Mutating a minibinder against an acidic leucine-rich nuclear phosphoprotein 32 family member

A phenylalanine near the start of the target chain is the most distinctive residue of this site, with binder side chains gathered around its ring. The target is a member of the acidic leucine-rich nuclear phosphoprotein 32 family, and the binder is a 94-residue miniprotein. All structures and binding outcomes here come from computation, not experiment.

Target sequence: AEFVNLEFLSLINVGLISVSNLPKLPKLKKLELSDNRICGGLDMLAEKLPNLTHLNLSGNKLKDISTLEPLKKLECLKSLDLFNCEVTNLNDYRESVFKLLPQLTYLDGYDREDREAPDSDAEVDGVDEEEDDEGESGS

Starting binder: PPRPLVRKTFIVELETSLDEIVNEIARFLESIDTKEIMIEYIDAEPPYLPIIIIGYEPYDPNEKMSEESRKVLRQFLNLLREIINEFKRRVRNQ

Predicted structure:
């Protein structure tokens, strides 16, 4: 029964401006920070959450690719969500993020080849639902 | 798929001190063991009061919390203070 063993933390829409007060959580795999007011200062994440694999920053105040630079140090990061951040409006947004973060597999739910991420990366590896997309490209 | 989380609700009165609500939540967090935490804030119109819901996955709480986890909890409580203070500020400054 140990707080240090926390694997998932969700703080959706709680008004956070900064991540600097996050505790050190060495086993945290998934962090949901959607709909907050974070505009940068992501450098503490790698120190605090060294094993993080999934980070959702959708709906925050991230404007420039440079604010994502600290995420390079999250060596286990596999999935990043930035939907509804201003940074997604930049020319070549997806290419720029994937170049900055070579460890990243999924950006906003899709990989470099626009294949959709599975619902559970850890549990159902390789078991994708092939049905239902009607042959149209995109989402 | 994620397991459903158990929920514990805390009423946030505007005039209750930040220390009082944080201490109440701290006692609760010391009494549980969990690998997942979700924090929700639900705003309310008078006469109803805003609430904080903490979702967690319960374990048997028979083990004493380690000193390492107590340190992590104290850091988490500082984060929680920031969150609650922001909620109270938003309600007062409509």
């Amino acid at each position: 029964a140990e707080f240090v063993n926390l694997e998932f933390l969700s703080l959706i829409n709680v008004g956070l401006i900064s991540v600097s007060n996050l505790p050190k959580l060495p086993k945290l795999k998934k962090l949901e920070l959607s709909d907050n007011r974070i505009c940068g200062g992501l450098d503490m994440l790698a120190e605090k959450l060294p094993n993080l694999t999934h980070l959702n920053l959708s709906g925050n105040k991230l404007k420039d690719i440079s604010t994502l630079e600290p995420l390079k140090k999250l060596e286990c990061l596999k999935s990043l969500d930035l939907f509804n951040c201003e940074v997604t409006n930049l020319n070549d947004y997806r290419e720029s993020v994937f170049k900055l973060l070579p460890q990243l597999t999924y950006l906003d739910g899709y990989d470099r080849e626009d294949r959709e991420a599975p619902d559970s990366d850890a549990e159902v590896d390789g078991v994708d639902e092939e049905e239902d997309d009607e042959g149209e490209s995109g989402s | 798929p994620p397991r459903p989380l158990v929920r514990k609700t805390f009423i946030v009165e505007l005039e209750t001190s930040l220390d009082e609500i944080v201490n109440e939540i701290a006692r609760f967090l010391e009494s549980i063991d969990t690998k997942e935490i979700m924090i929700e804030y639900i705003d309310a119109e008078p006469p109803y009061l805003p609430i904080i819901i903490i979702g967690y996955e319960p374990y048997d709480p028979n083990e004493k919390m380690s000193e390492e986890s107590r340190k992590v909890l104290r850091q988490f409580l500082n984060l929680l203070r920031e969150i609650i203070n922001e909620f109270k500020r938003r309600v007062r400054n409509q």

At the outset, the binder's second strand pairs with the target backbone from E7 to S10, while its second helix lies across target F3, V4, P23 and V14. Each variant is compared with the parent sequence, meaning the best design up to that point.

E68I, in the second helix, is predicted to destabilize the complex. The glutamate rests against target V4, whereas isoleucine finds no lasting partner. A hydrophobic residue looks sensible beside valine, but this branched one may lack the reach.

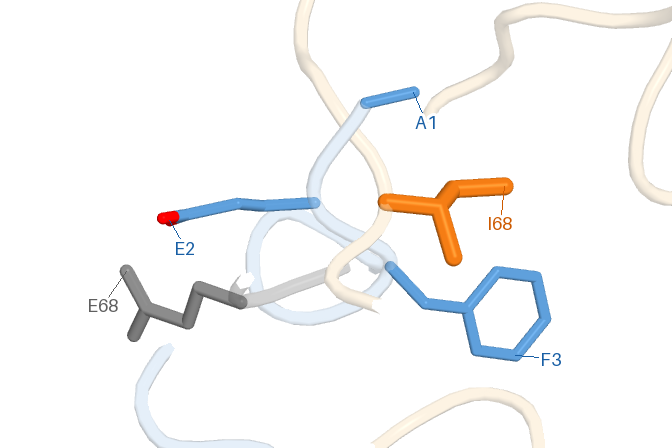
E68I near target A1, E2 and F3, with the old binder overlaid on the new pose; close-ups show the old side chain in gray, the new in orange and target residues in blue. Here and below, any dashes link polar atoms that lie close in one sampled model; the text follows the consensus of the predictions, so the two can differ.

Q75E, further along that helix, gives stronger predicted binding and joins the parent sequence. Glutamine lies against target P23 and hydrogen bonds to the K24 backbone, while glutamate only grazes N21 and P23. These contacts don't explain the gain, though longer-range attraction to target K24 might contribute.

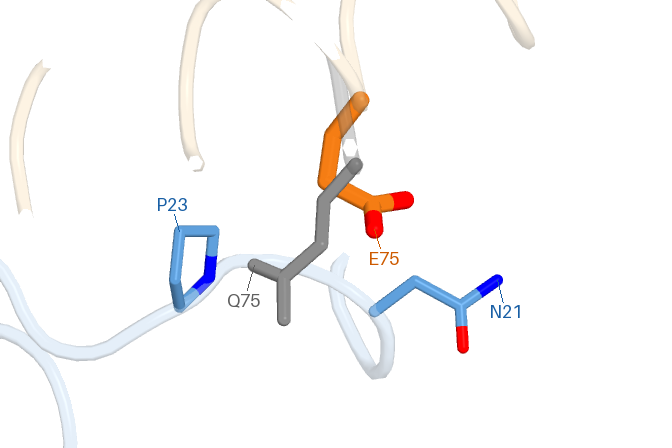
Q75E beside target N21 and P23, with the old binder overlaid on the new pose.

V72E, on the same helical face, is predicted to stabilize the complex and is kept. In the parent sequence, valine touches target P23 and L25. Glutamate spans F3, V4, P23 and K24 and hydrogen bonds to the K24 backbone, so it probably benefits from combining length with a polar tip. Binder R90 also gains hydrogen bonds to target N13.

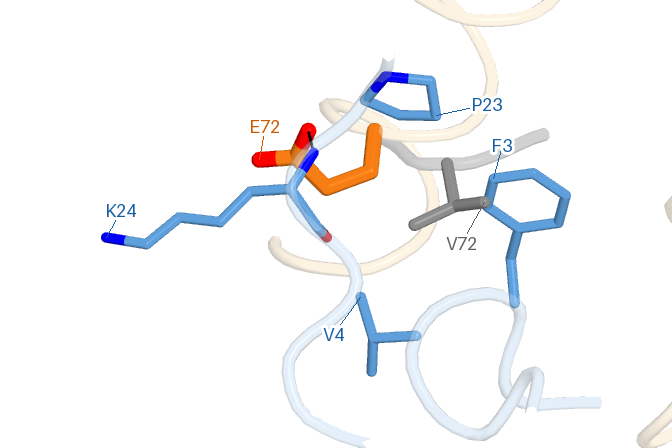
V72E among target F3, V4, P23 and K24, with the old binder overlaid on the new pose.

With E40R, in the second strand, predicted binding is much stronger, and the mutation is carried forward. Glutamate has no steady contact, but arginine hydrogen bonds to target S10, lies against I12 and forms a salt bridge with E32. The backbone pairing also extends, joining binder T34 to target E2 and binder I39 to target I12. Charge complementarity and longer pairing plausibly outweigh the loss of binder K35's salt bridge and some F76 packing.

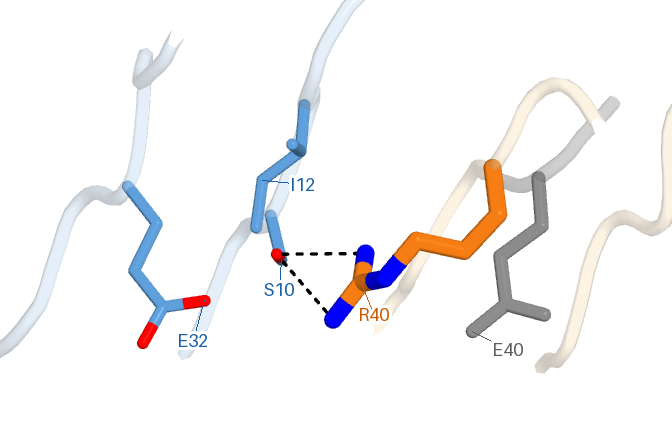
E40R with target S10, I12 and E32.

E86L, late in the second helix, leaves predicted binding about the same and is not adopted. Glutamate skims target V14, G15 and R37, and leucine settles against G15. Any benefit may be offset by binder R40 losing its bonds to target S10 and E32.

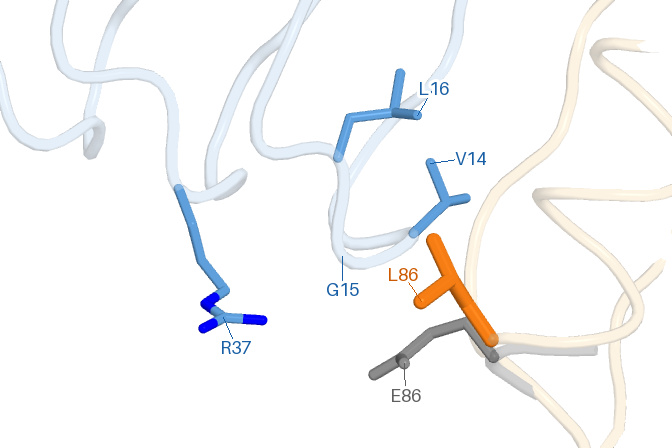
E86L near target V14, G15, L16 and R37.

L79S is predicted to destabilize the complex greatly. This helical leucine only brushes target L11, L16 and L22, yet with serine the binder cannot be placed reliably. A small polar residue may fail to support the helix against this hydrophobic patch.

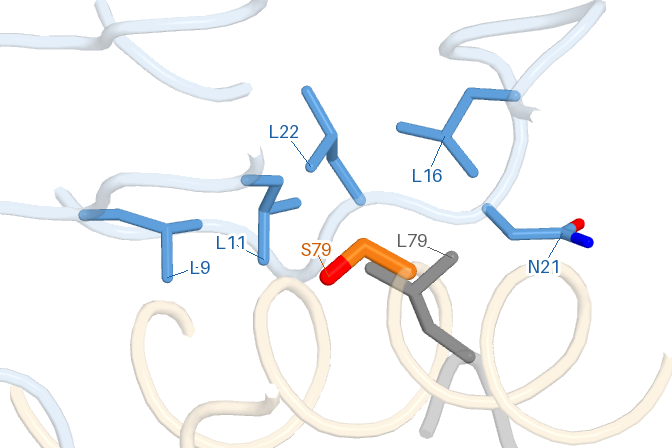
L79S overlaid on the earlier pose, near target L11, L16 and L22.

Predicted binding is much weaker with S69E, early in the second helix. Serine hydrogen bonds to target E2 and to the backbone of F3 and V4. Glutamate gives up those bonds and brings a negative charge close to E2, and the binder shifts. Both bulk and repulsion are likely to blame.

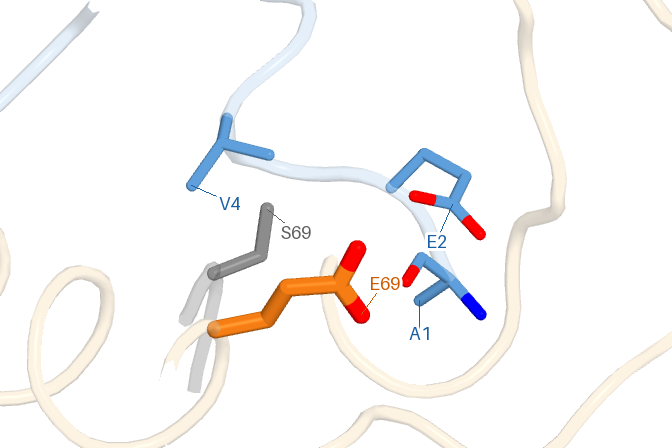
S69E near target A1, E2 and V4, with the old binder overlaid on the new pose.

E36S, in the pairing strand, makes predicted binding much weaker. Both residues touch target F8, so the local contact explains little. Elsewhere, binder D33 and T34 lose their hydrogen bonds to target E2, and binder I39 loses its bond to target I12, suggesting that the pairing frays at both ends.

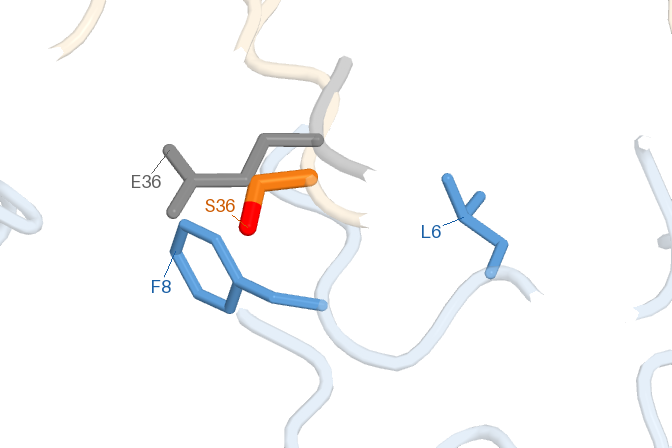
E36S beside target L6 and F8.

L79H is predicted to destabilize the complex severely. Leucine's light contacts with target L11, L16 and L22 give way to an uncertain binding arrangement. Since small serine and bulky histidine both fare badly, leucine's hydrophobicity and shape probably matter, perhaps for the binder's own fold too.

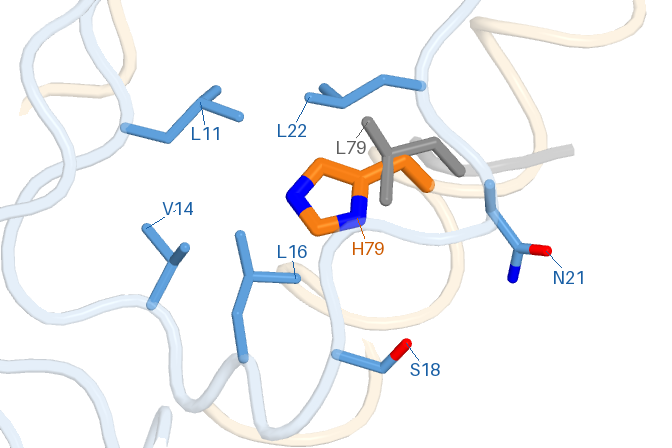
L79H overlaid on the earlier pose, near target L11, L16, N21 and L22.

I39L, in the second strand, gives much weaker predicted binding. Leucine preserves the packing against target L11 and the backbone bond to S10, but loses the one to I12, and bonds to the target E2 backbone disappear too. Isoleucine's beta branching favors strands and may hold this segment in shape.

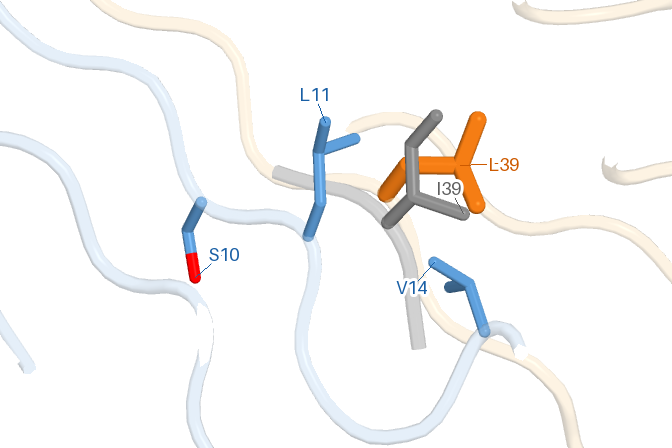
I39L with target S10, L11 and V14.

For D33R, at the start of that strand, predicted binding is far weaker. Aspartate sits against target A1 and hydrogen bonds to the E2 backbone. Arginine merely touches E2, forming no salt bridge despite the opposite charge, and binder T34 loses its pairing. A short hydrogen bond acceptor seems better suited here.

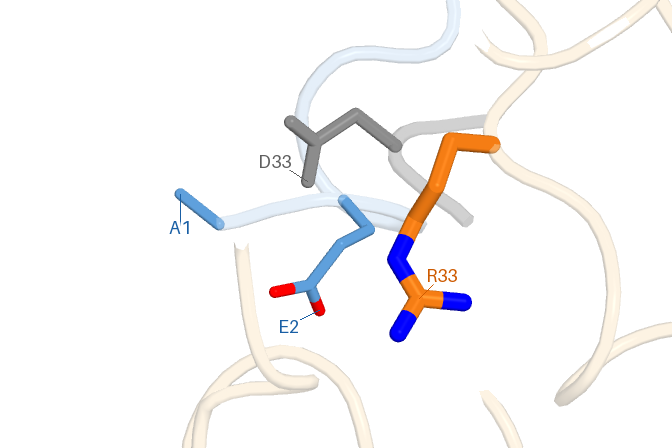
D33R beside target A1 and E2.

L73H, in the second helix, is predicted to destabilize the complex sharply. Leucine presses against target F3, and the histidine variant has no dependable placement. A polar ring is probably poorly tolerated in the hydrophobic cluster around that phenylalanine.

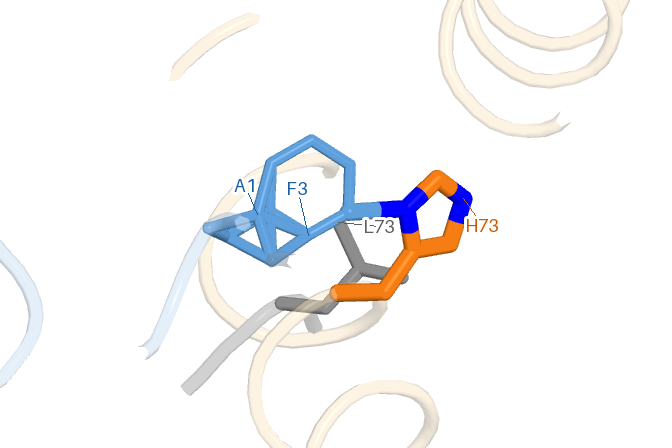
L73H near target A1 and F3.

I32N, in the loop before the second strand, weakens predicted binding. Isoleucine grazes target A1 and E2, and asparagine grazes only A1. Neighboring binder residues D33 and T34 lose their bonds to the target E2 backbone, so isoleucine may act mainly by positioning the strand.

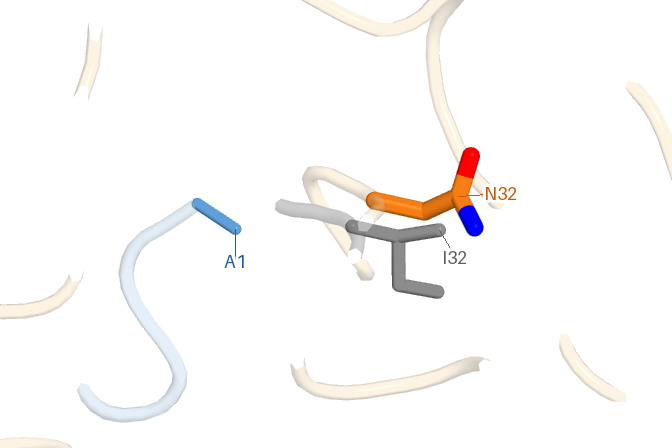
I32N beside target A1.

Predicted binding becomes much weaker with I37F, in the middle of the pairing strand. Isoleucine nestles among target F3, L6 and L9 while its backbone pairs with F8 and S10. Phenylalanine instead meets F3, N5 and L6 and pairs with E7 in a shifted pose. The ring is apparently too large for the original strand alignment.

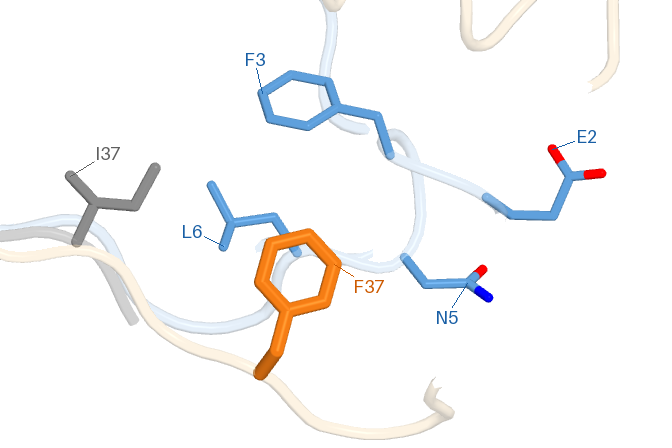
I37F among target E2, F3, N5 and L6, with the old binder overlaid on the new pose.

E72L is predicted to destabilize the complex substantially. Leucine still touches target F3, V4 and K24, but loses P23 and the hydrogen bond to the K24 backbone, and binder R40 loses its salt bridge. Together with the earlier valine, this suggests that hydrophobic packing alone cannot replace glutamate here.

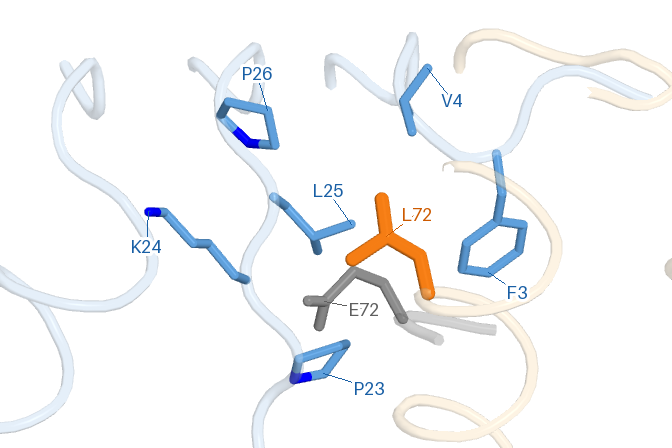
E72L among target F3, V4, P23 and K24.

With E36L, predicted binding is weaker. The side chain leaves target F8 for F3 and L6 as the binder shifts, and binder D33 and T34 lose their hydrogen bonds to target E2. An extra hydrophobic residue on this strand may encourage a different, less favorable alignment.

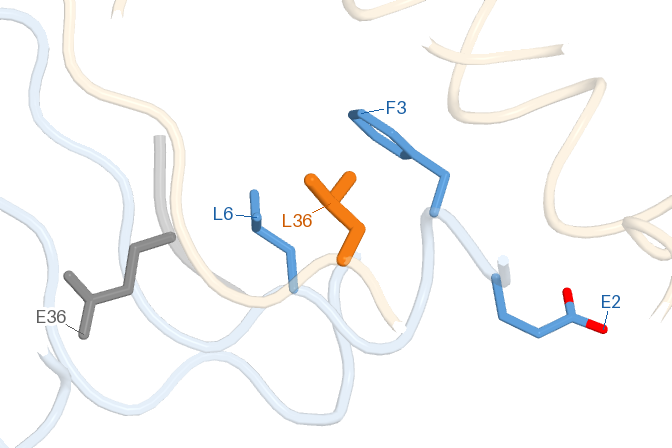
E36L near target E2, F3 and L6, with the old binder overlaid on the new pose.

R40K makes predicted binding far weaker. Lysine keeps the positive charge but holds none of arginine's contacts with target S10, I12 and E32. The position probably depends on the reach and broad hydrogen bonding surface of the guanidinium group.

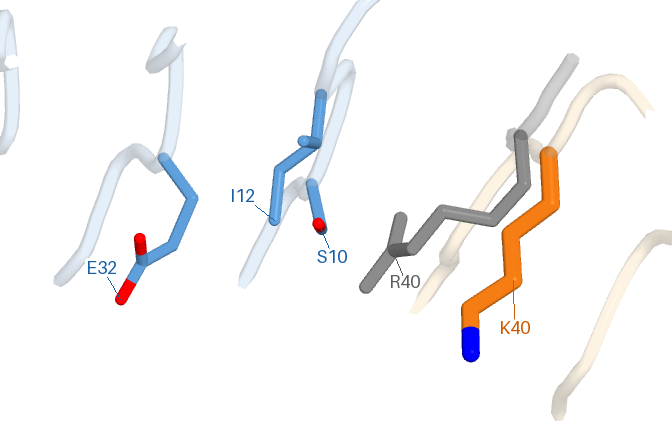
R40K with target S10, I12 and E32.

E72D is predicted to destabilize the complex greatly. Where glutamate bridges target F3, V4, P23 and K24, aspartate yields no trustworthy model of the bound state. The charge is unchanged, so the missing methylene likely costs reach, helix stability or both.

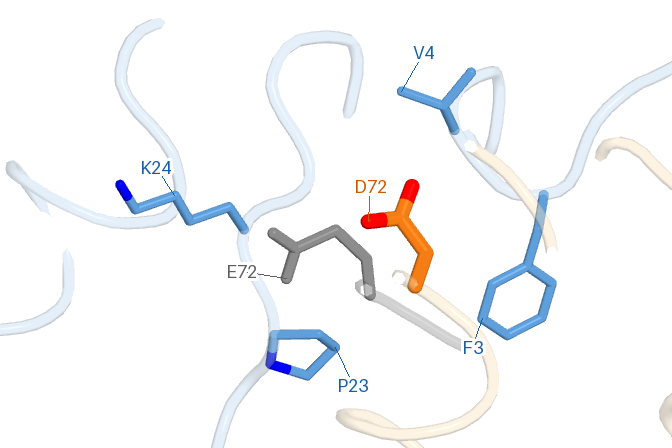
E72D near target F3, V4, P23 and K24.

The best design overall carries E40R, V72E and Q75E. Its interface is confidently modelled, and its predicted binding is much stronger than that of the starting binder.

Final binder: PPRPLVRKTFIVELETSLDEIVNEIARFLESIDTKEIMIRYIDAEPPYLPIIIIGYEPYDPNEKMSEESRKELREFLNLLREIINEFKRRVRNQ

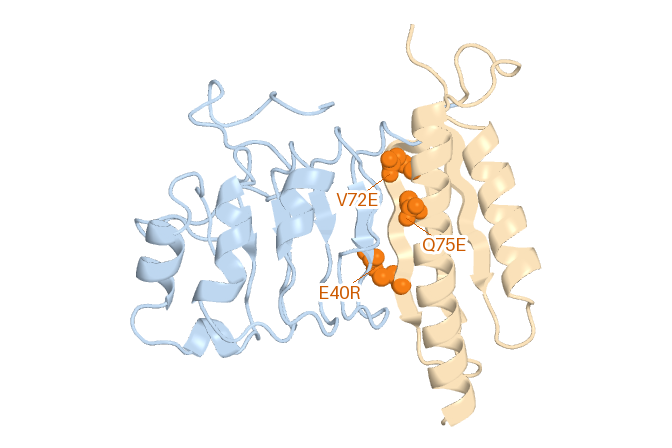
The final complex, with the target in pale blue, the binder in pale orange and the E40R, V72E and Q75E side chains as orange spheres.

For this target, the predictions favor a binder strand whose backbone bonds reach both target E2 and I12. Along it, they prefer a short acceptor at D33, glutamate at E36, beta-branched side chains at I37 and I39, and arginine at R40 facing target E32, with hydrophobic I32 leading into the strand. On the binder helix, they favor small, polar S69 against the target's first residues, leucines at 73 and 79, and glutamates at 68, 72 and 75, with E72 reaching the target K24 backbone.

The predictions argue against an aromatic ring at binder position 37, a bulky acid at 69, polar replacements for those leucines, and hydrophobic replacements at 36, 68 or 72. Even conservative swaps deserve caution: I39L, R40K and E72D each preserve the general chemistry, yet each makes predicted binding much weaker.